The target is a histidine kinase dimerization/phosphoacceptor domain-containing protein from Actinomycetes, or possibly one domain of it.

Target sequence: AVRNRLARELHDSVGHALSAVTLQAGAARRVLDSDPGFVREALTAIEETTRRTVGELDAVLGLLRQDGDGADALA

Starting antibody Fv, numbered sequentially along each chain: VH: QVQLQESGPGLVEPSGTLSLTCAVSGGSDSDIFQATWVRQTPGTGLEWIGEILLNGYIIYNPSLKSRVTISVDKSKNQFSLKLSSVIAADTAAYYCARLSDDPGFDWYWGQGTLVTVSS VL: DIQMTQSPSSLSASVGDRVSITCRASQNIGGDVNWYQQKPGKAPKLLINAEGTLASGVPSRVSGSGSGTDFTLTISSLQSEDFATYYCQQDWKRPSTFGQGTKVEIK

Folding the sequences together gives this model.
């Protein structure tokens, strides 16, 4: 029950992060020629979001591994 | 499911300011907020006015940039449109729309509101 | 600004017909075209996004094709709910721009 809840929460968090990255990347592309300042900000936000999400994934996978075979819990 | 509702005066005097608010409800707890204003007339068709991007950055159609302001009130989950120095050609149906954080990235539109510029 | 030239401006068709609407961009926009349906008194409704994916609830008889400058929306077997006006929109750069619309009328 706890393992399944953590997996759902991680899936939701990763999905939200990917949605944000997709929107920022699209917006950056659409203004690439006209607003390089926004493009730099969008790339910075993408990098930060991606790094945070990988850290969250690693933390949850570590908790699942401690409770048992974490790879099986995610299969 | 995301629902959007435009509100504001339907009649604006020439040289005045058109002011509309879009209230957003029914969505997820996502902090993604990407939203746009579009207007439509029979003569000019659909015209993109401007857009709120993630992180609150706002871009405008250059044709309207000198007269348009878009703003966000996150505490009320609303965003707004102001168009100054209006003329008869600004008479249109005004729509707000927001990108859903649902899979597929669907755009949800308000029903639109007609704004007439007339004395 | 990127102009989107849509054709035809209107067409008449019967239920069961296959219809196609074309949209030409004034420059290469990759595949970045949204397609919308609009019925009188209603807001536009997204049919196909710039990735070529059908929006939620859109029937599989609706499809889009094309890349570069030439794009086509196809309805393979027209149904009564498909009589509406259709718009393309380039999603390649800002300002985003729309075609002038194609009205699909019952014959």
């Amino acid at each position: 029950a706890v393992r399944n809840r953590l997996a759902r929460e991680l899936h939701d968090s990763v999905g939200h992060a990917l949605s944000a990255v997709t929107l920022q990347a699209g917006a950056a592309r659409r203004v690439l020629d006209s607003d390089p300042g926004f493009v730099r900000e969008a790339l910075t936000a993408i990098e930060e979001t991606t790094r945070r999400t990988v850290g969250e994934l690693d933390a949850v996978l570590g908790l699942l591994r401690q409770d048992g075979d974490g790879a099986d819990a995610l299969a | 499911q995301v629902q959007l509702q435009e509100s504001g005066p339907g009649l604006v005097e020439p040289s005045g300011t058109l002011s509309l608010t879009c209230a957003v409800s029914g969505g997820s707890d996502s902090d993604i907020f990407q939203a746009t204003w579009v207007r439509q007339t029979p003569g000019t068709g659909l015209e993109w006015i401007g857009e709120i991007l993630l992180n609150g950055y706002i871009i405008y159609n250059p044709s309207l940039k000198s007269r348009v302001t878009i703003s966000v009130d996150k505490s009320k989950n609303q965003f707004s449109l102001k168009l100054s120095s209006v003329i008869a050609a600004d008479t249109a149906a005004y729509y707000c729309a927001r990108l859903s954080d649902d899979p597929g990235f669907d755009w949800y539109w308000g029903q639109g509101t007609l704004v007439t510029v007339s004395s | 600004d990127i102009q989107m030239t849509q054709s035809p401006s209107s067409l008449s068709a019967s239920v069961g017909d296959r219809v196609s609407i074309t949209c030409r961009a004034s420059q290469n926009i990759g595949g970045d075209v949204n397609w919308y349906q609009q019925k009188p008194g209603k807001a536009p409704k997204l049919l196909i996004n710039a990735e070529g994916t059908l929006a939620s609830g859109v029937p599989s008889r609706v499809s889009g094709s094309g890349s570069g400058t030439d794009f086509t929306l196809t309805i393979s077997s027209l149904q009564s709910e498909d009589f509406a006006t259709y718009y393309c929109q380039q999603d390649w750069k800002r300002p985003s721009t729309f075609g002038q619309g194609t009205k699909v009328e019952i014959k």

All structures and binding changes here are computed predictions, not measurements.

Trial 1 makes heavy-chain D31S/L54Y/Y57R, and the predicted change in binding is essentially none. S31 gives up a marginal contact with target H16, while Y54 stays on target Q24 and trades L23 for A27 and F38. R57 replaces a hydrogen bond to target D35 with salt bridges to D35 and E41. Complementary charges on an exposed surface may only repay the cost of shedding water. The starting design remains the current lead.

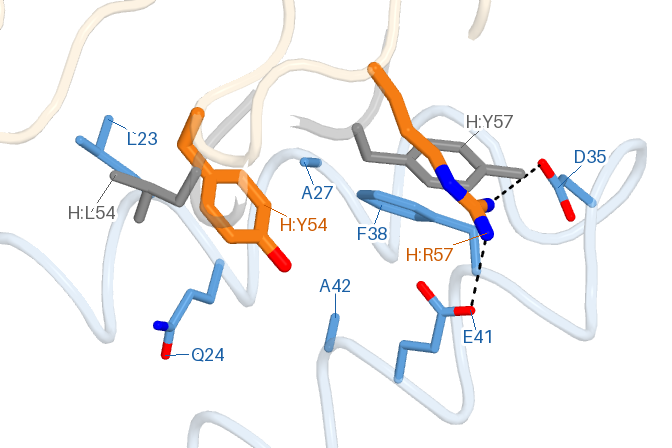
Heavy-chain L54Y/Y57R near target Q24, D35, F38 and E41, with old side chains gray, new ones orange and target residues blue. These views use one predicted model apiece and draw its polar contacts as dashes; the discussion ignores those that don't recur across predictions.

Trial 2 tries heavy-chain I32E, and computationally this binder performs comparably to the current lead. The isoleucine, in CDR-H1, rests against target A20 and L23. The glutamate variant cannot be placed with confidence, so contacts offer no explanation, and we leave it behind.

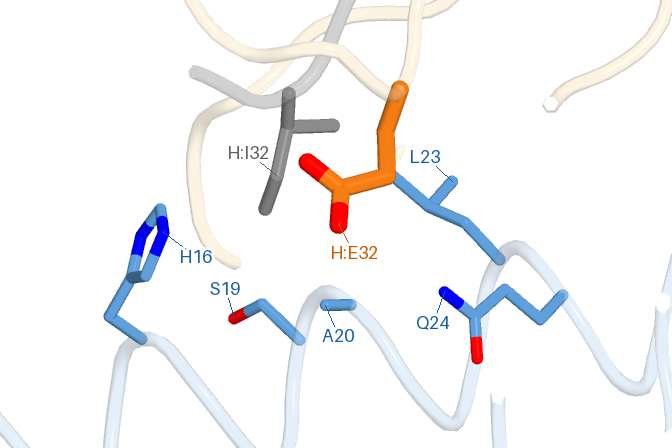
Heavy-chain I32E with target H16, S19, A20 and L23.

In trial 3, heavy-chain F105W produces unaltered predicted binding. The phenylalanine, in CDR-H3, covers target S19, T22 and L23 on a helix. Tryptophan offers a larger aromatic surface, but with the pose uncertain we cannot say where it goes. We keep phenylalanine.

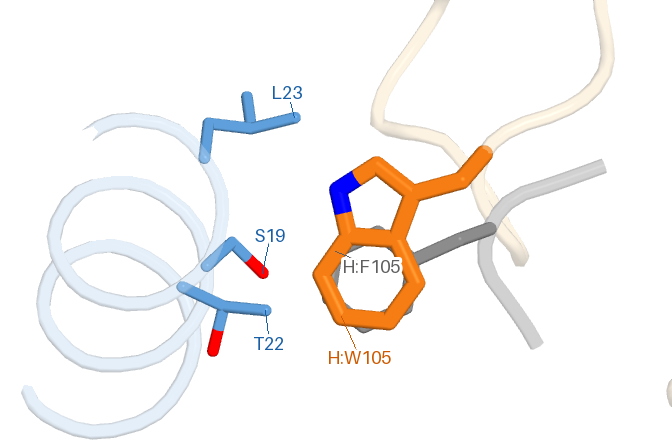
Heavy-chain F105W with target S19, T22 and L23.

Heavy-chain S30W/Y57W/I59Y, in trial 4, is predicted to be neutral for binding. Position 30 makes no lasting target contact with either side chain. W57 stays against target F38 but lets go of D35, while Y59 turns a glancing contact with target V31 into real packing. Gains and losses may cancel, and the current lead stands.

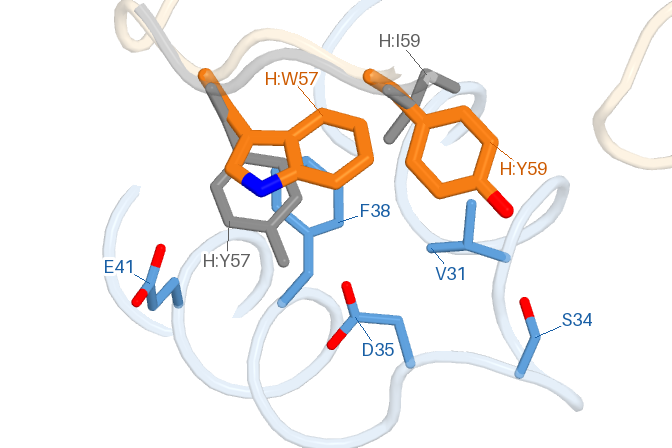
Heavy-chain Y57W/I59Y with target V31, D35 and F38.

Trial 5 takes heavy-chain Y57W alone, and the expected change in binding is again negligible. The tyrosine's hydrogen bond to target D35 goes, and the indole spreads across target F38, E41 and A42. Heavy-chain I59 also reaches F38. Extra packing apparently substitutes for the hydrogen bond without bettering it, so tyrosine stays.

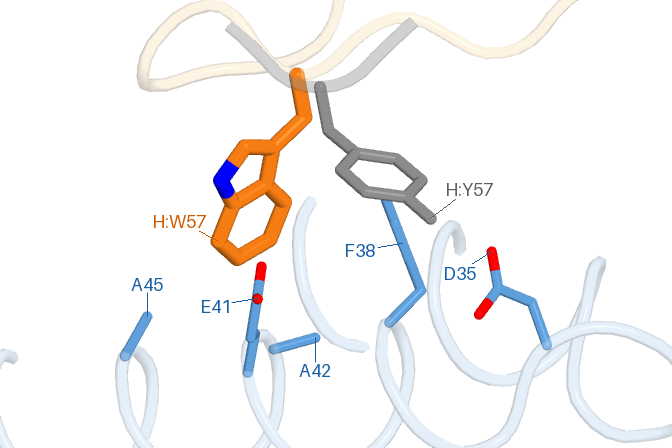
Heavy-chain Y57W with target D35, F38, E41 and A42.

In trial 6, the binder carrying heavy-chain L99D is computed to bind less well than the current lead. The leucine, in CDR-H3, meets target L23, and the aspartate variant has no reliable pose. A likely reason is that a carboxylate beside a leucine loses water without finding a partner. We drop the substitution.

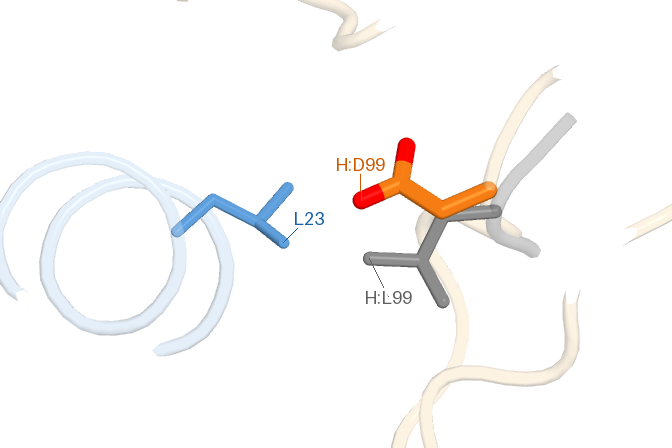
Heavy-chain L99D with target L23.

Trial 7 brings heavy-chain I32M/L53F/L54Q, which leaves modelled binding about where it was. M32 extends beyond target A20 and L23 to H16 and S19. F53 adds target V31 to A27 and F38, and Q54 keeps the leucine's partners, target L23 and Q24. Meanwhile, light-chain W92 loses its backbone hydrogen bond to target R29. Broader packing brings no net benefit here, and nothing is carried forward.

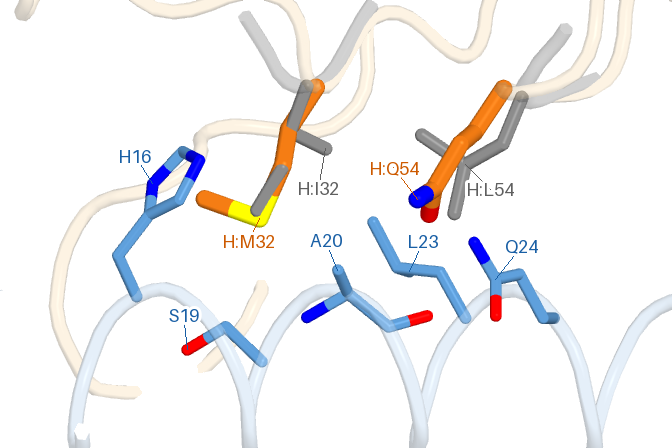
Heavy-chain I32M/L54Q with target H16, S19, A20, L23 and Q24.

Trial 8, heavy-chain I32T/I59F/F105Y, is predicted to be unfavorable for binding. Threonine and tyrosine add hydroxyls where nonpolar side chains met target L23, and phenylalanine enlarges a residue that only brushed target V31. Any of these could matter, but the pose is unresolved and we cannot separate them. The current lead is unchanged.

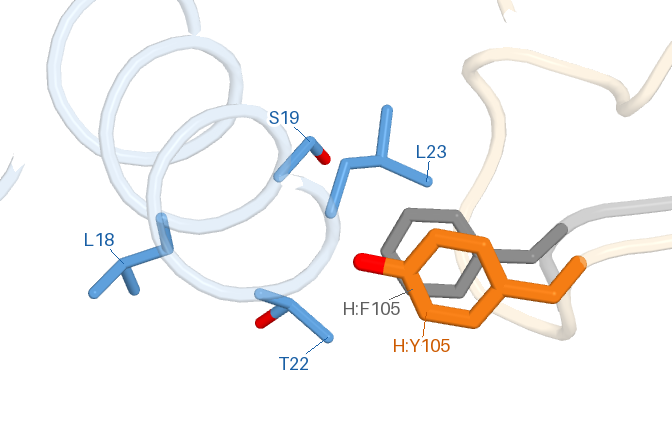
Heavy-chain F105Y with target S19, T22 and L23.

For light-chain W92E, in trial 9, the computed effect on binding is about nil. This CDR-L3 tryptophan holds target R29 through a backbone hydrogen bond. Glutamate forms a salt bridge with R29 instead, but light-chain D32 loses its own. The arginine seems merely to switch partners, and we retain tryptophan.

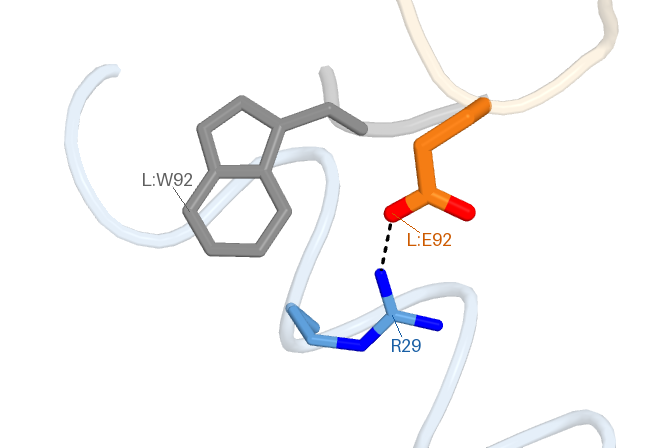
Light-chain W92E with target R29.

Trial 10 combines heavy-chain I32A/F105P with light-chain D91E, and computationally it binds more weakly than the current lead. Alanine and proline shrink side chains that covered the target helix around L23, and glutamate lengthens the acid paired with target R30. Without a trustworthy pose, lost packing and a disturbed salt bridge both remain plausible. We discard the set.

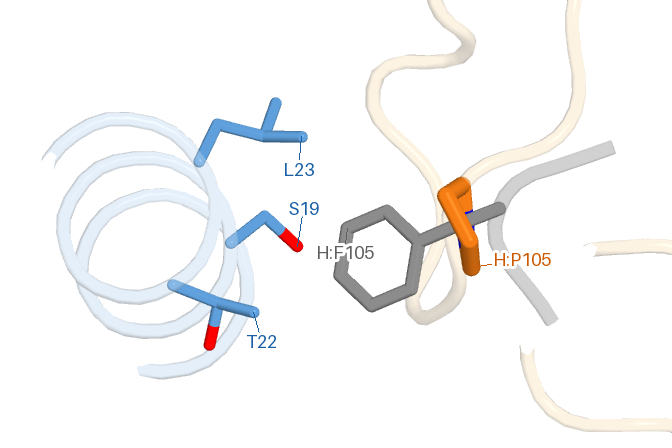
Heavy-chain F105P with target S19, T22 and L23.

In trial 11, heavy-chain S30G/F105Q with light-chain D91P produces weaker predicted binding. Glycine replaces a serine that had no firm target contact, and glutamine replaces the ring over target L23. Proline removes the charge facing target R30 and constrains the loop backbone. The variant has no dependable pose, so the cause stays open, and we move on without it.

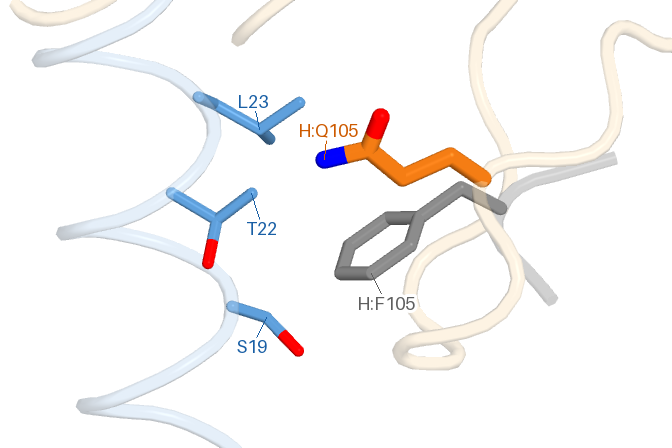
Heavy-chain F105Q, laid onto the earlier design's pose, with target S19, T22 and L23.

Light-chain R94A, in trial 12, is predicted to be strongly favorable for binding. The arginine pressed against target R30, putting positive charge next to positive charge. With alanine there, the backbones of position 94 and R30 form a hydrogen bond. Heavy-chain E51 gains a salt bridge to R30, and light-chain D91 packs against it.

Some packing is lost, between heavy-chain I32 and target L23 and between heavy-chain Y57 and target D35. Still, this single substitution accounts for the large gain, probably because removing the repulsion lets R30 settle among the binder's acids. This design becomes the current lead.

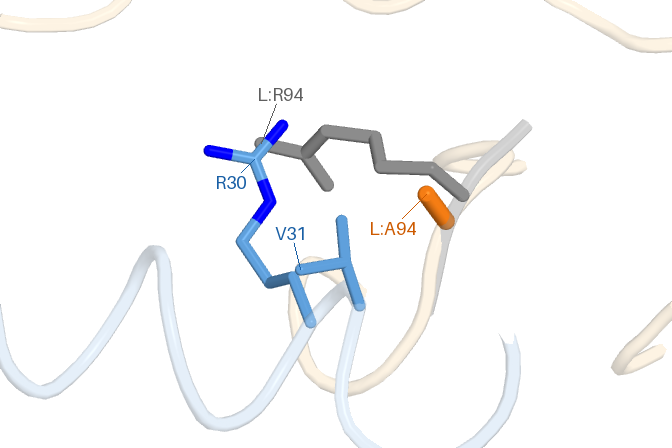
Light-chain R94A with target R30 and V31.

Trial 13 adds heavy-chain F33Y/L53V/F105I, with no appreciable change in predicted binding. Y33 just grazes target L23, V53 keeps target A27 but loses F38, and I105 no longer holds the helix. Heavy-chain L99 also leaves L23, while heavy-chain I32 returns to target A20 and L23, perhaps compensating. The phenylalanine at 105 is evidently replaceable in this setting, but the current lead stays.

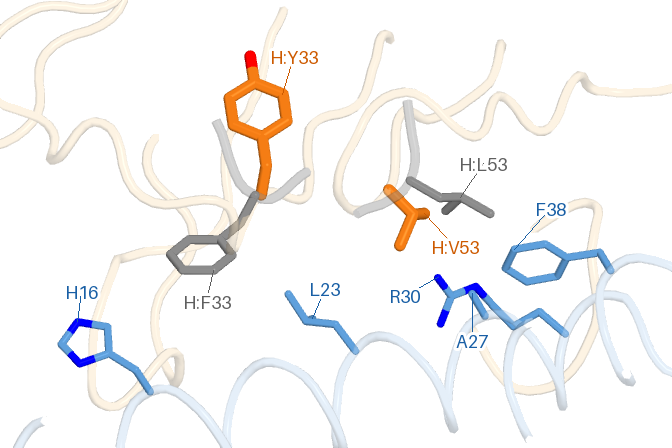
Heavy-chain F33Y/L53V with target L23, A27 and F38.

In trial 14, the binder carrying heavy-chain I32E/L54Y/Y57M is computed to bind better than the current lead. Where I32 had no stable contact, E32 hydrogen-bonds to target H16 and lies along H16, S19 and A20. Y54 keeps target A20, adds L23 and hydrogen-bonds to Q24. M57 gives up the bond to target D35 and stretches from F38 across E41 and A42.

The neighbors adjust too. Heavy-chain Q34 and N55 gain hydrogen bonds to target R30 and Q24, respectively, heavy-chain L53 moves from target A27 and F38 to Q24, and light-chain D32 releases target R29. Long side chains that both pack and offer polar tips plausibly suit this partly polar helix. Yet I32E alone was neutral on the starting design, as was a set containing L54Y, so we cannot credit any one substitution. All three enter the new current lead.

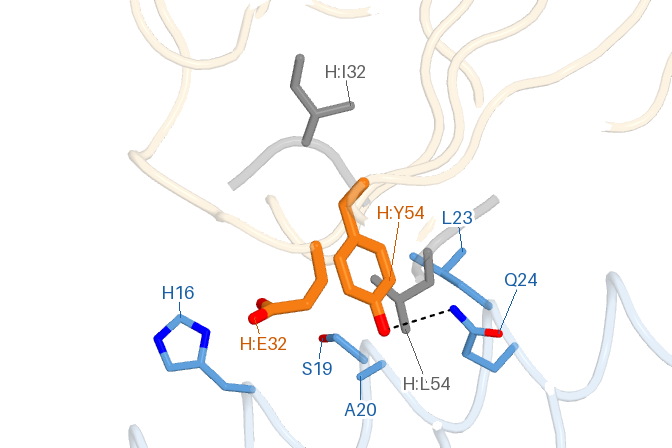
Heavy-chain I32E/L54Y, with the old binder laid onto the new pose, near target H16, S19, A20, L23 and Q24.

Trial 15, heavy-chain D101G, yields unaltered modelled binding. Aspartate and glycine both only skim target S19, suggesting that this CDR-H3 side chain contributes little. The aspartate remains.

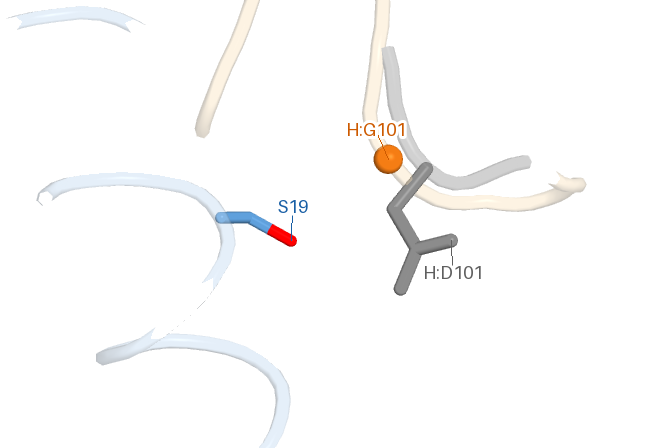
Heavy-chain D101G with target S19.

Heavy-chain Q34L/L99N/G104L, in trial 16, is expected to be neutral for binding. L34 forfeits the hydrogen bond to target R30, and N99 has only slight contact with target L23. L104 covers target S19, T22 and L23, which the glycine did not, while heavy-chain F105 withdraws from S19 and L23. Coverage of the patch seems to pass between neighbors, and we keep the current lead.

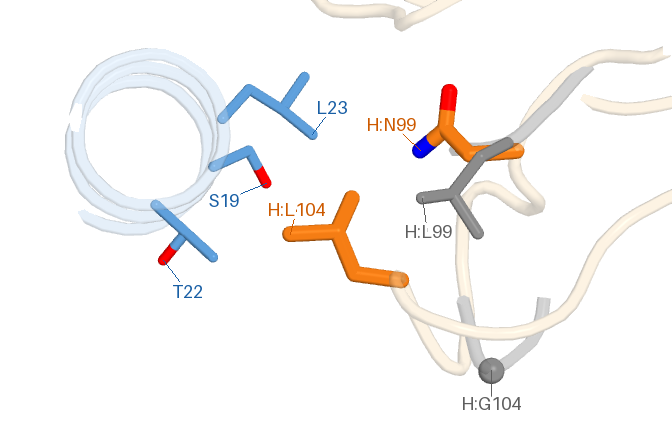
Heavy-chain L99N/G104L, with the old binder laid onto the new pose, near target S19, T22 and L23.

For light-chain K93A, in trial 17, the predicted binding shows no real change. The lysine's salt bridge to D33, in a target loop, disappears, and alanine makes only faint contact with target R30. Light-chain D32 regains its salt bridge to target R29, which may offset the loss. Lysine stays.

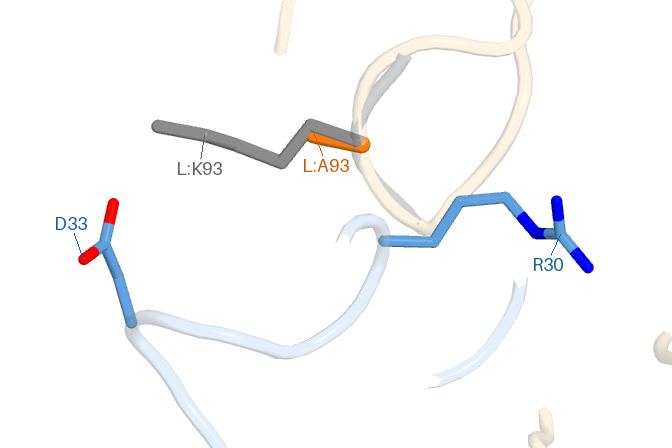
Light-chain K93A with target R30 and D33.

The best design overall is the one from trial 14, carrying light-chain R94A and heavy-chain I32E/L54Y/Y57M. Its interface is confidently modelled, and it is predicted to bind far better than the start.

Final sequences: VH: QVQLQESGPGLVEPSGTLSLTCAVSGGSDSDEFQATWVRQTPGTGLEWIGEILYNGMIIYNPSLKSRVTISVDKSKNQFSLKLSSVIAADTAAYYCARLSDDPGFDWYWGQGTLVTVSS VL: DIQMTQSPSSLSASVGDRVSITCRASQNIGGDVNWYQQKPGKAPKLLINAEGTLASGVPSRVSGSGSGTDFTLTISSLQSEDFATYYCQQDWKAPSTFGQGTKVEIK

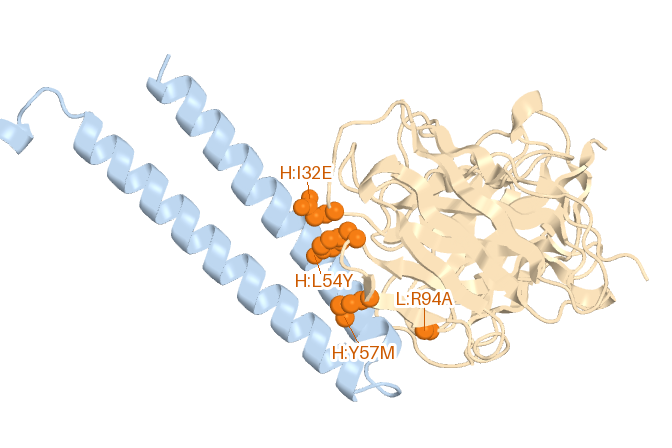
The whole final complex, with the target pale blue, the binder pale orange and side chains that differ from the start as orange spheres.

So what does this target want? Above all, the predictions favor a welcoming site for target R30: acids at heavy-chain 51 and light-chain 91, and a small, uncharged residue at light-chain 94 whose backbone can bond to it. The backbone at light-chain 91 and 92 holds the neighboring target R29.

Along the helix, they favor nonpolar cover for target L23, supplied here by heavy-chain L99 and F105, though nearby residues can share the job. The favored combination also has glutamate at heavy-chain 32 for target H16, tyrosine at 54 for target A20, L23 and Q24, and methionine at 57, which joins heavy-chain I59 against target F38.

The predictions argue against arginine at light-chain 94 and aspartate at heavy-chain 99 and, less certainly, against changing heavy-chain 105 and light-chain 91 together. Extra bulk or salt bridges that merely replace existing contacts bring no expected gain.